# Side-chain changes in a minibinder against a Eubacterium minor capsid protein

The starting design was a 63-residue minibinder whose two helices lay across strands and neighbouring loops of its target, the minor capsid protein from Eubacterium. All structures and outcomes here were computed, and none was measured.

Target sequence: MENDLIAYIAEHVPALKDKIKPVYTSELEQPSMVYGTTPMTTGVVNQTQLNLKILAKDYDACKAMIDAVICALDMSSDMTYRLYRGIRFRATLAGGGEPVAPEAGGSEYFEATLYFIINWRKRNVTG

Starting binder: SDDDDDDDEAELALYDRVYEQTHEQYQQVLRELGPSVTSDEGWQELLRLYQRIFHSVLAELRS

Predicted complex (target, then binder):
């Protein structure tokens, strides 16, 4: 499921292609986005929290990436599930989206976190 | 076999309704509390509230 979601994001936000890393990666040279997931509910339809941390050189770049990711992934106004690779899913923005300037003595990047709730299930094998 | 397909569709339709209503109620929470959230811990609290809303709506619509 995680790999399918990240592939979906990269397909719909080409600027992020090859620049999305999991939160546990040790290769930190220059990711534009770091992701993590937390299960919320399991059942007929699964619900997973997807956290996306955007890293950008300045405020405008951060805002542009926030807007692009929301445009690609936020399905709040459209109740249609997407069929993508091994899953059927719908994503809804649940919070975040405020850029935070770098702290003195810390990171040189503006950061923003987007919290999405993903409603998903595995696609049935065609028989 | 036909019965199994109908049950799955009904359950999925129920979940769609639950998610729609949960989203609507949660949007009110976001409008009221979202501007004041400045930390990951604050967002985690709101996401736990989302889960409580979801389970409440699910229970209501199953009854």
């Amino acid at each position: 499921m995680e790999n399918d979601l990240i592939a979906y994001i990269a397909e719909h936000v080409p600027a992020l292609k090859d620049k999305i890393k999991p939160v546990y990666t040790s290769e930190l040279e220059q990711p534009s986005m770091v992701y993590g997931t937390t299960p919320m509910t399991t059942g007929v339809v699964n619900q997973t929290q997807l956290n996306l941390k955007i890293l950008a050189k300045d405020y405008d770049a951060c805002k542009a990436m926030i807007d692009a990711v929301i445009c690609a992934l936020d399905m709040s106004s459209d109740m249609t599930y997407r069929l993508y690779r091994g899953i059927r899913f719908r994503a809804t923005l649940a919070g975040g989206g405020e850029p935070v300037a770098p702290e003195a003595g810390g990171s040189e990047y503006f950061e923003a976190t987007l919290y999405f709730i993903i409603n998903w299930r595995k696609r049935n094998v065609t028989g | 076999s036909d019965d199994d397909d109908d049950d799955d569709e009904a359950e999925l339709a129920l979940y769609d309704r639950v998610y729609e209503q949960t989203h609507e109620q949660y949007q009110q929470v976001l409008r009221e509390l979202g501007p004041s959230v400045t930390s990951d811990e604050g967002w985690q609290e709101l996401l736990r509230l989302y889960q409580r809303i979801f389970h409440s709506v699910l229970a209501e619509l199953r009854s």

The binder's first helix ran from target loop residues V44 and V45, past Y81 and R90, to strand residue A94. Its second helix covered target G95, G96, Y115, I117 and M40 and formed hydrogen bonds to target Q47, Q49 and Y115. Each trial changed the best design so far, called the baseline, and was compared with it.

## 1. Y19W

Y19W, in the first helix, left the prediction essentially unchanged. Tryptophan stayed against target N119 but exchanged target V45 for R90, apparently an even trade. Tyrosine was retained.

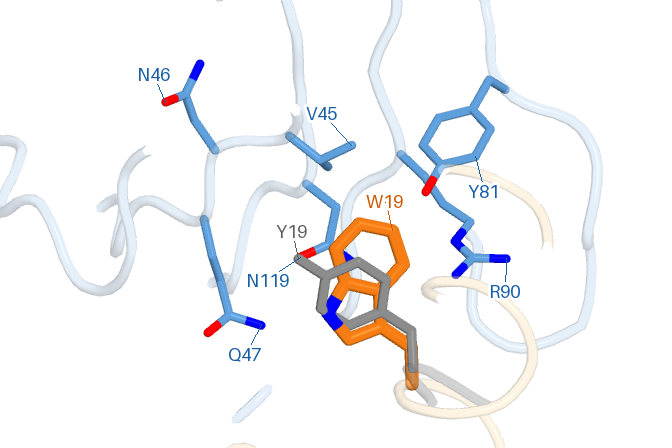
Y19W near target V45, R90 and N119, with the old side chain gray, the new one orange and target residues blue. Each close-up shows one of several predicted models, with close polar atoms joined by dashes; a bond that most other predictions lack is treated as absent in the text.

## 2. W43N

W43N, in the second helix, gave a predicted loss. Tryptophan had covered target G95, G96 and Y115, whereas asparagine kept Y115 and hydrogen-bonded to the G96 backbone. Glycines leave the backbone exposed, and a broad ring probably suited that surface better than a small amide.

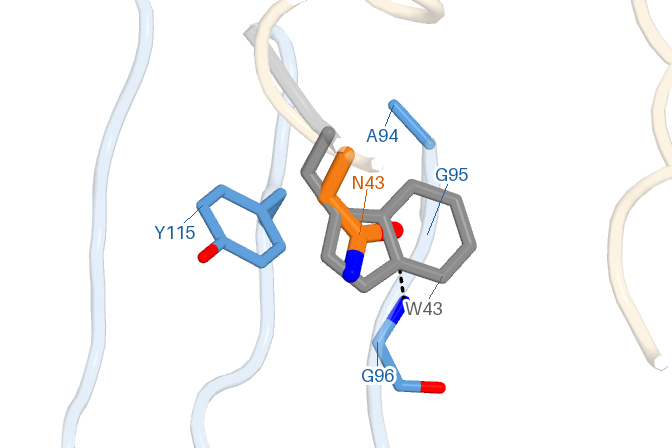
W43N beside target G95, G96 and Y115.

## 3. L12I

L12I, in the first helix, produced a predicted gain and entered the baseline. Isoleucine kept target V44 and R121 and added V45, suggesting that branching nearer the backbone fitted this valine-rich loop. Binder Y19 also gained a hydrogen bond to the target V45 backbone, and binder E20 a salt bridge to target R90.

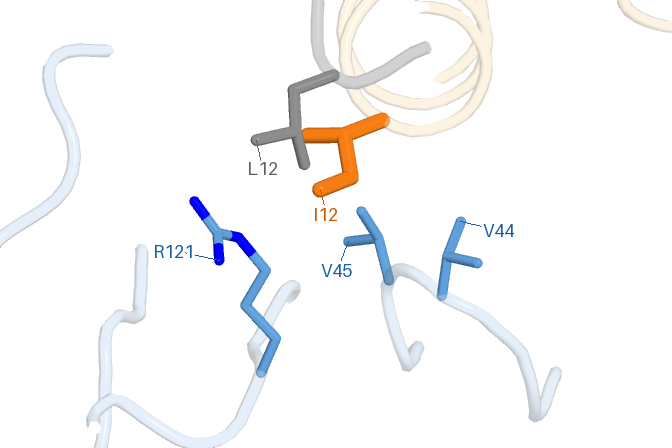
L12I among target V44, V45 and R121.

## 4. L30A

A large predicted loss followed L30A. Leucine, late in the first helix, had rested on target A94, but alanine made no steady contact, probably leaving that nonpolar spot uncovered. Binder E20 also lost its salt bridge to target R90.

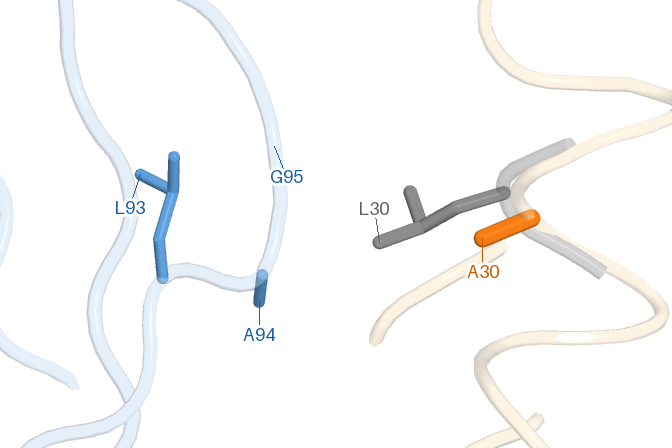
L30A opposite target L93, A94 and G95.

## 5. Y19L, H23Y and W43N

Together, Y19L, H23Y and W43N gave a predicted loss. Binder L19 kept target N119 but gave up V45 and Q47, while binder Y23 preserved histidine's contacts. W43N again removed the ring from the target glycines. It had been unfavorable alone, though its share here could not be separated.

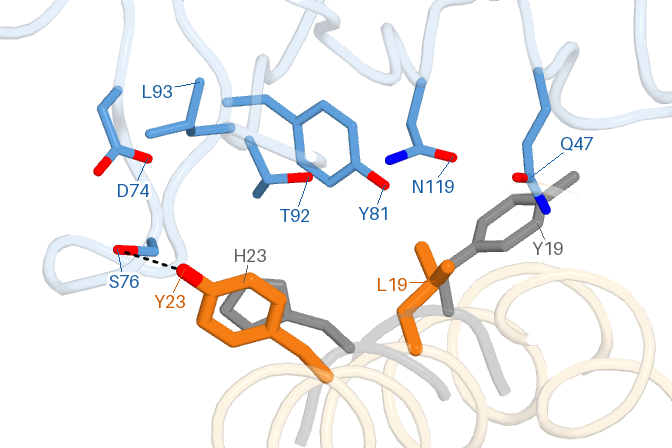
Y19L and H23Y with target Q47, S76, T92 and N119.

## 6. Y50M

Y50M, in the second helix, caused a large predicted loss. Tyrosine had lain against target M40 and I117 and hydrogen-bonded to target Q47. The variant could not be placed reliably on the target, so any need for the ring or its polar tip remained an inference.

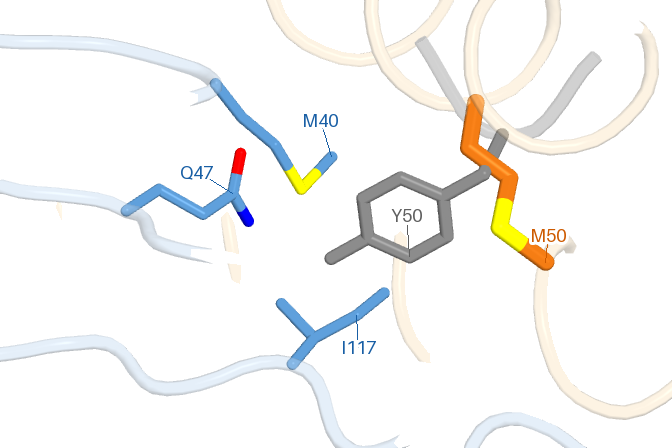
Y50M with target M40, Q47 and I117.

## 7. D16L, Y19R and L47P

Combining D16L, Y19R and L47P led to a large predicted loss. No dependable binding arrangement emerged. Leucine could not replace aspartate's hydrogen bond to target Y81, arginine may have been repelled by target R90, and proline may have distorted the second helix. Any of these could have contributed.

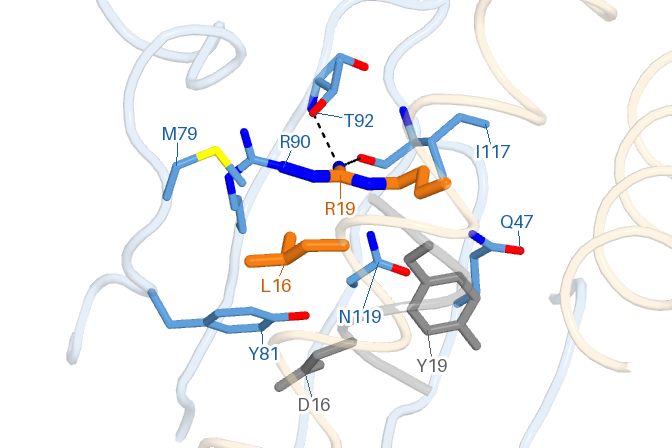
D16L and Y19R near target Y81, R90 and N119.

## 8. Y19F, E20Q and V37M

The changes Y19F, E20Q and V37M yielded a predicted loss. Phenylalanine kept tyrosine's packing but lacked its hydrogen bond to the target V45 backbone, and neutral glutamine gave up the salt bridge to target R90. Binder loop position 37 had no steady contact before or after, so the missing polar interactions seemed the likelier cause.

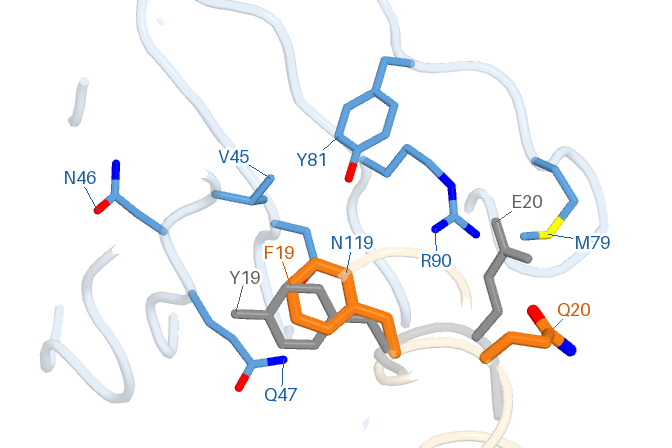
Y19F and E20Q near target V45, M79 and R90.

## 9. D4Y, Y15N and Y19F

D4Y, Y15N and Y19F brought a predicted gain, and all were carried forward. Binder N15 stayed against target V45 and added hydrogen bonds to target Q47 and N119. Binder F19 now sat among target M79, R90, T92, I117 and N119, while Y4, in a binder loop, made no lasting contact. Elsewhere, binder D16 gained a salt bridge to target R90, and binder Y50 lost its hydrogen bond to target Q47. The smaller residue at 15 may have let the phenyl ring settle differently, but no change was isolated.

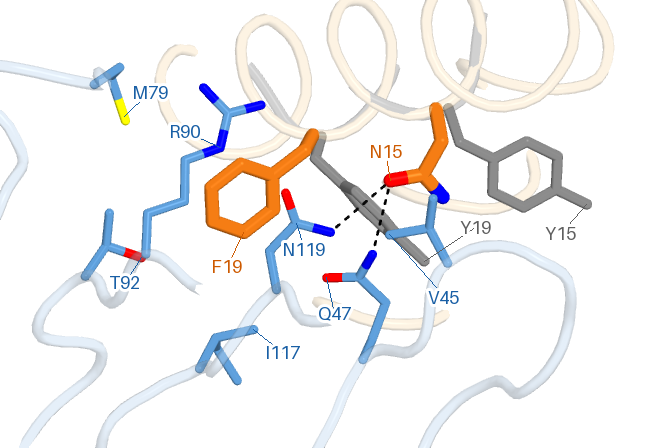
Y15N and Y19F among target V45, Q47, M79, R90 and N119.

## 10. Y50R

Y50R was neutral in the prediction and was not kept. Arginine retained target I117, left M40 and hydrogen-bonded to target Q47, which lost its bond to binder N15. A long side chain with a polar end could apparently stand in for tyrosine.

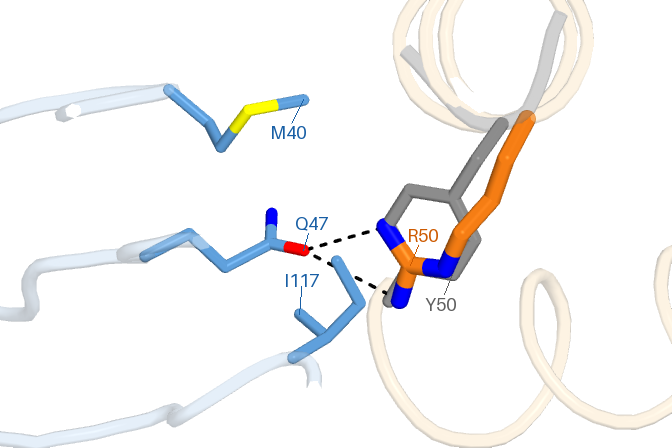
Y50R beside target M40, Q47 and I117.

## 11. I12V, E20K and L30H

A large predicted loss came with I12V, E20K and L30H. The shorter valine lost target V44 and R121, lysine replaced the salt bridge to target R90 with a nearby like charge, and histidine only grazed target A94 and G95. Both poorer packing and repulsion were plausible causes.

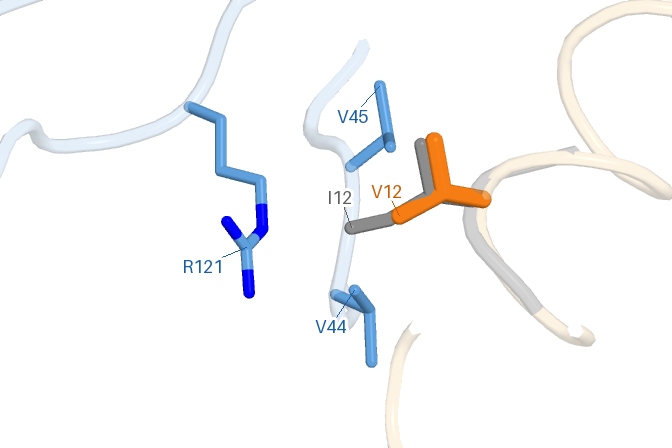
I12V beside target V44, V45 and R121.

## 12. E11D, D16E and F19L

E11D, D16E and F19L resulted in a large predicted loss. The exchanged acids kept their target partners, but binder L19 held only target N119, losing M79, R90, T92 and I117. This pointed to the missing ring, although F19L was not tested alone.

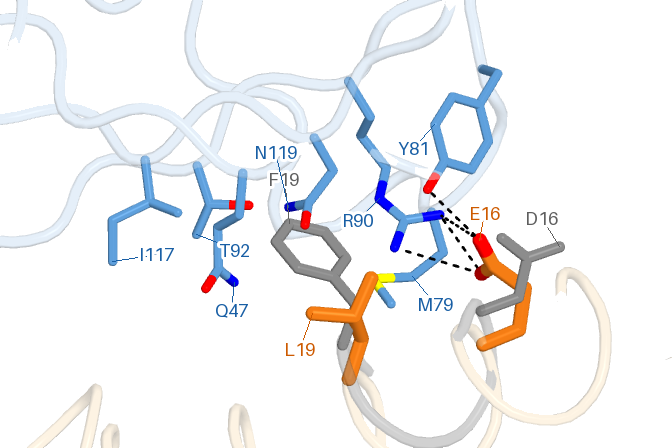
D16E and F19L with target M79, Y81, R90 and N119.

## 13. L47Y

L47Y, in the second helix, gave a large predicted loss. Tyrosine kept leucine's partners, target Q49 and Y115, added A94 and I117, and hydrogen-bonded to the target backbone at L50 and F116. However, binder L30 came off target A94 and binder H23 off target M79. The larger ring may have made its contacts at the expense of the wider fit.

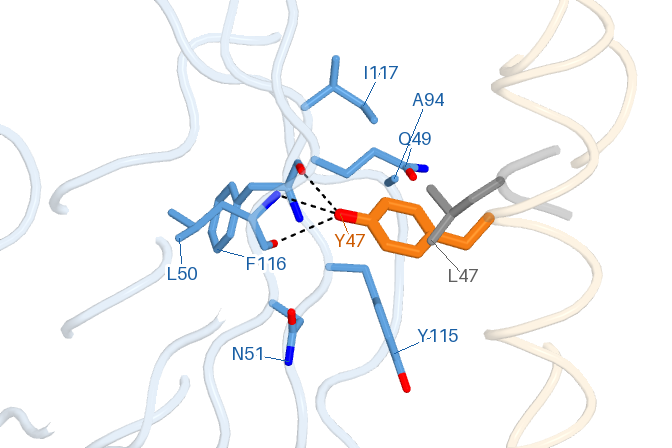
L47Y among target Q49, A94, Y115 and I117.

## 14. L47R

For L47R, the outcome was a large predicted loss. Arginine reached target M40 and hydrogen-bonded to target Q49 and the P39 backbone. The binder shifted, separating its L30 from target A94 and its W43 from target G96. A compact nonpolar residue seemed to suit this position better.

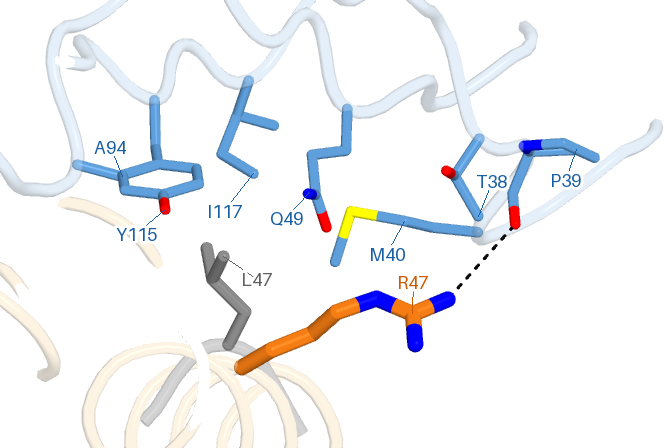
L47R near target P39, M40, Q49 and Y115.

## 15. D40E

D40E, early in the second helix, gave a predicted gain and joined the baseline. Aspartate had hydrogen-bonded to target Y115, whereas the longer glutamate only brushed it. The contacts did not explain the result.

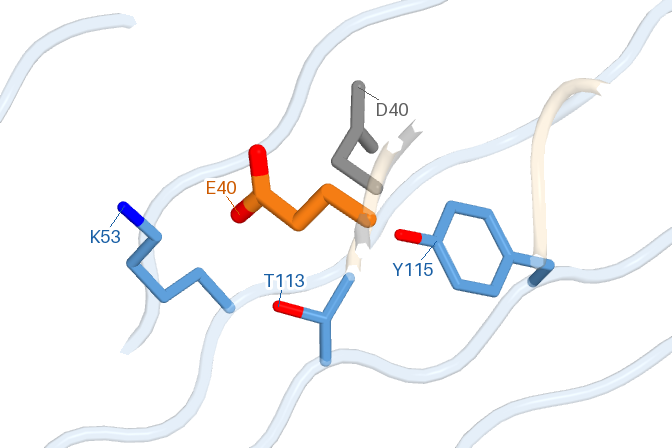
D40E near target K53, T113 and Y115.

## 16. F19W

F19W led to a predicted loss. Tryptophan kept most of phenylalanine's neighbours but exchanged target I117 for Q47, and binder H23 lost target S76. The bulkier ring probably fitted less well in the site that phenylalanine had occupied.

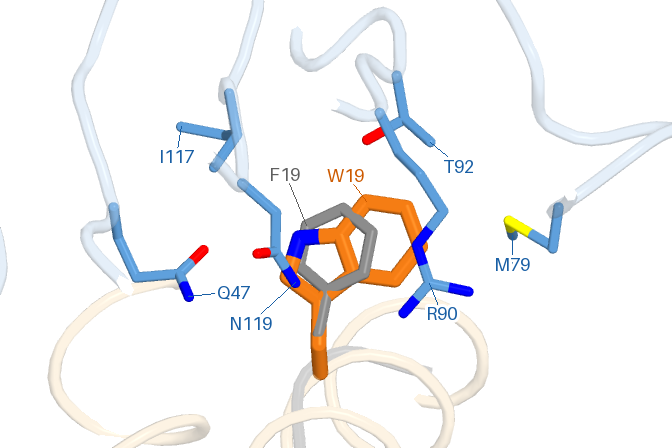
F19W among target Q47, M79, R90, T92 and I117.

## 17. F19W, H23N and L47A

F19W, H23N and L47A together produced a large predicted loss. Tryptophan again left target I117, asparagine kept target T92 but lost S76 and M79, and alanine lost target Y115 and scarcely reached Q49. Binder D16 also parted from target Y81. The smaller side chains probably compounded the cost of F19W.

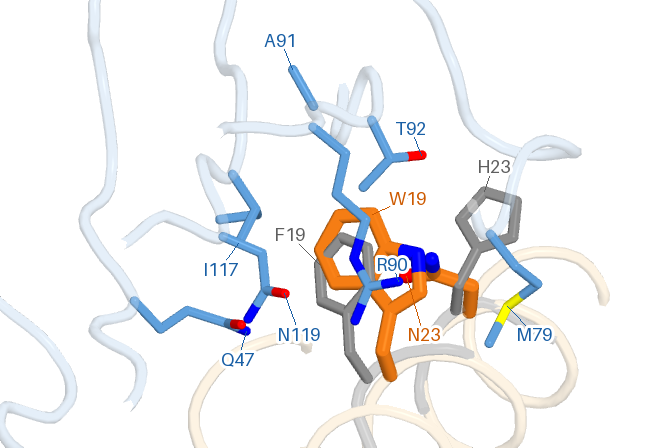
F19W and H23N with target M79, R90, A91 and T92.

## 18. E40R

E40R made no appreciable predicted difference, and glutamate stayed. Either side chain only skimmed target Y115. Tolerance of the reversal suggested that charge mattered little here.

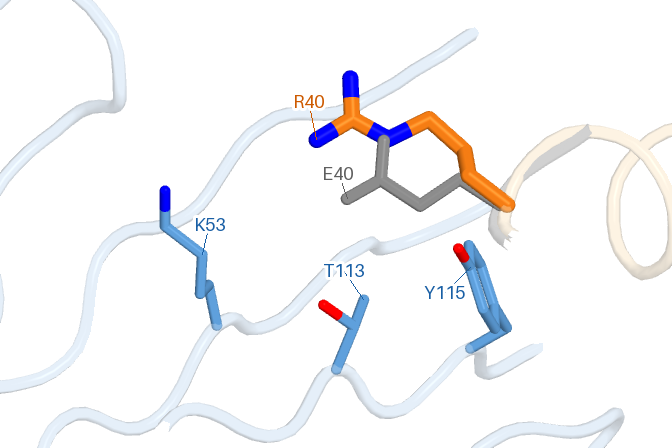
E40R near target K53, T113 and Y115.

## The final design and what the target favors

The best design came from trial 15. It carried D4Y, L12I, Y15N, Y19F and D40E, and showed a large predicted gain over the start, with a confidently modelled interface.

Final binder: SDDYDDDDEAEIALNDRVFEQTHEQYQQVLRELGPSVTSEEGWQELLRLYQRIFHSVLAELRS

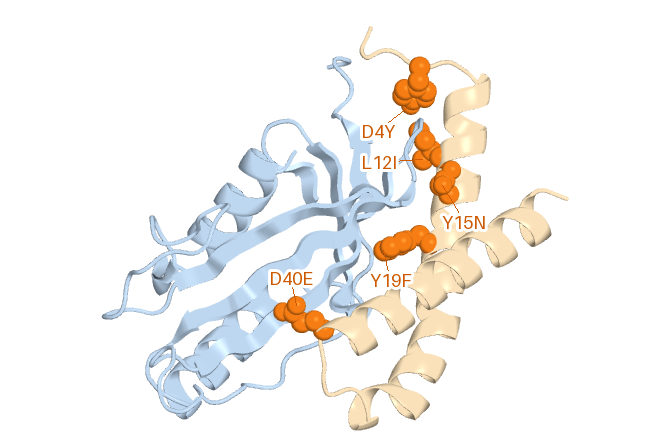
The final complex, with the target pale blue, the binder pale orange and side chains that differ from the start as orange spheres.

On the binder's first helix, the predictions favored isoleucine at 12 against the target's V44 and V45 loop, acids at 16 and 20 beside target R90, and leucine at 30 on target A94. Phenylalanine at 19 was favored in combination with asparagine at 15, although the asparagine's hydrogen bonds did not persist in the final model.

On the second helix, they favored tryptophan at 43 over the target glycines, leucine at 47 against target Q49 and Y115, and tyrosine or arginine at 50 beside target I117. Glutamate and arginine served about equally at 40.

The predictions argued against shrinking binder positions 30 or 43, methionine at 50, and tyrosine or arginine at 47. Combinations that removed the ring at 19 or the acid at 20 also fared poorly. Added hydrogen bonds brought no predicted gain when existing packing on the target's A94 to G96 stretch was lost.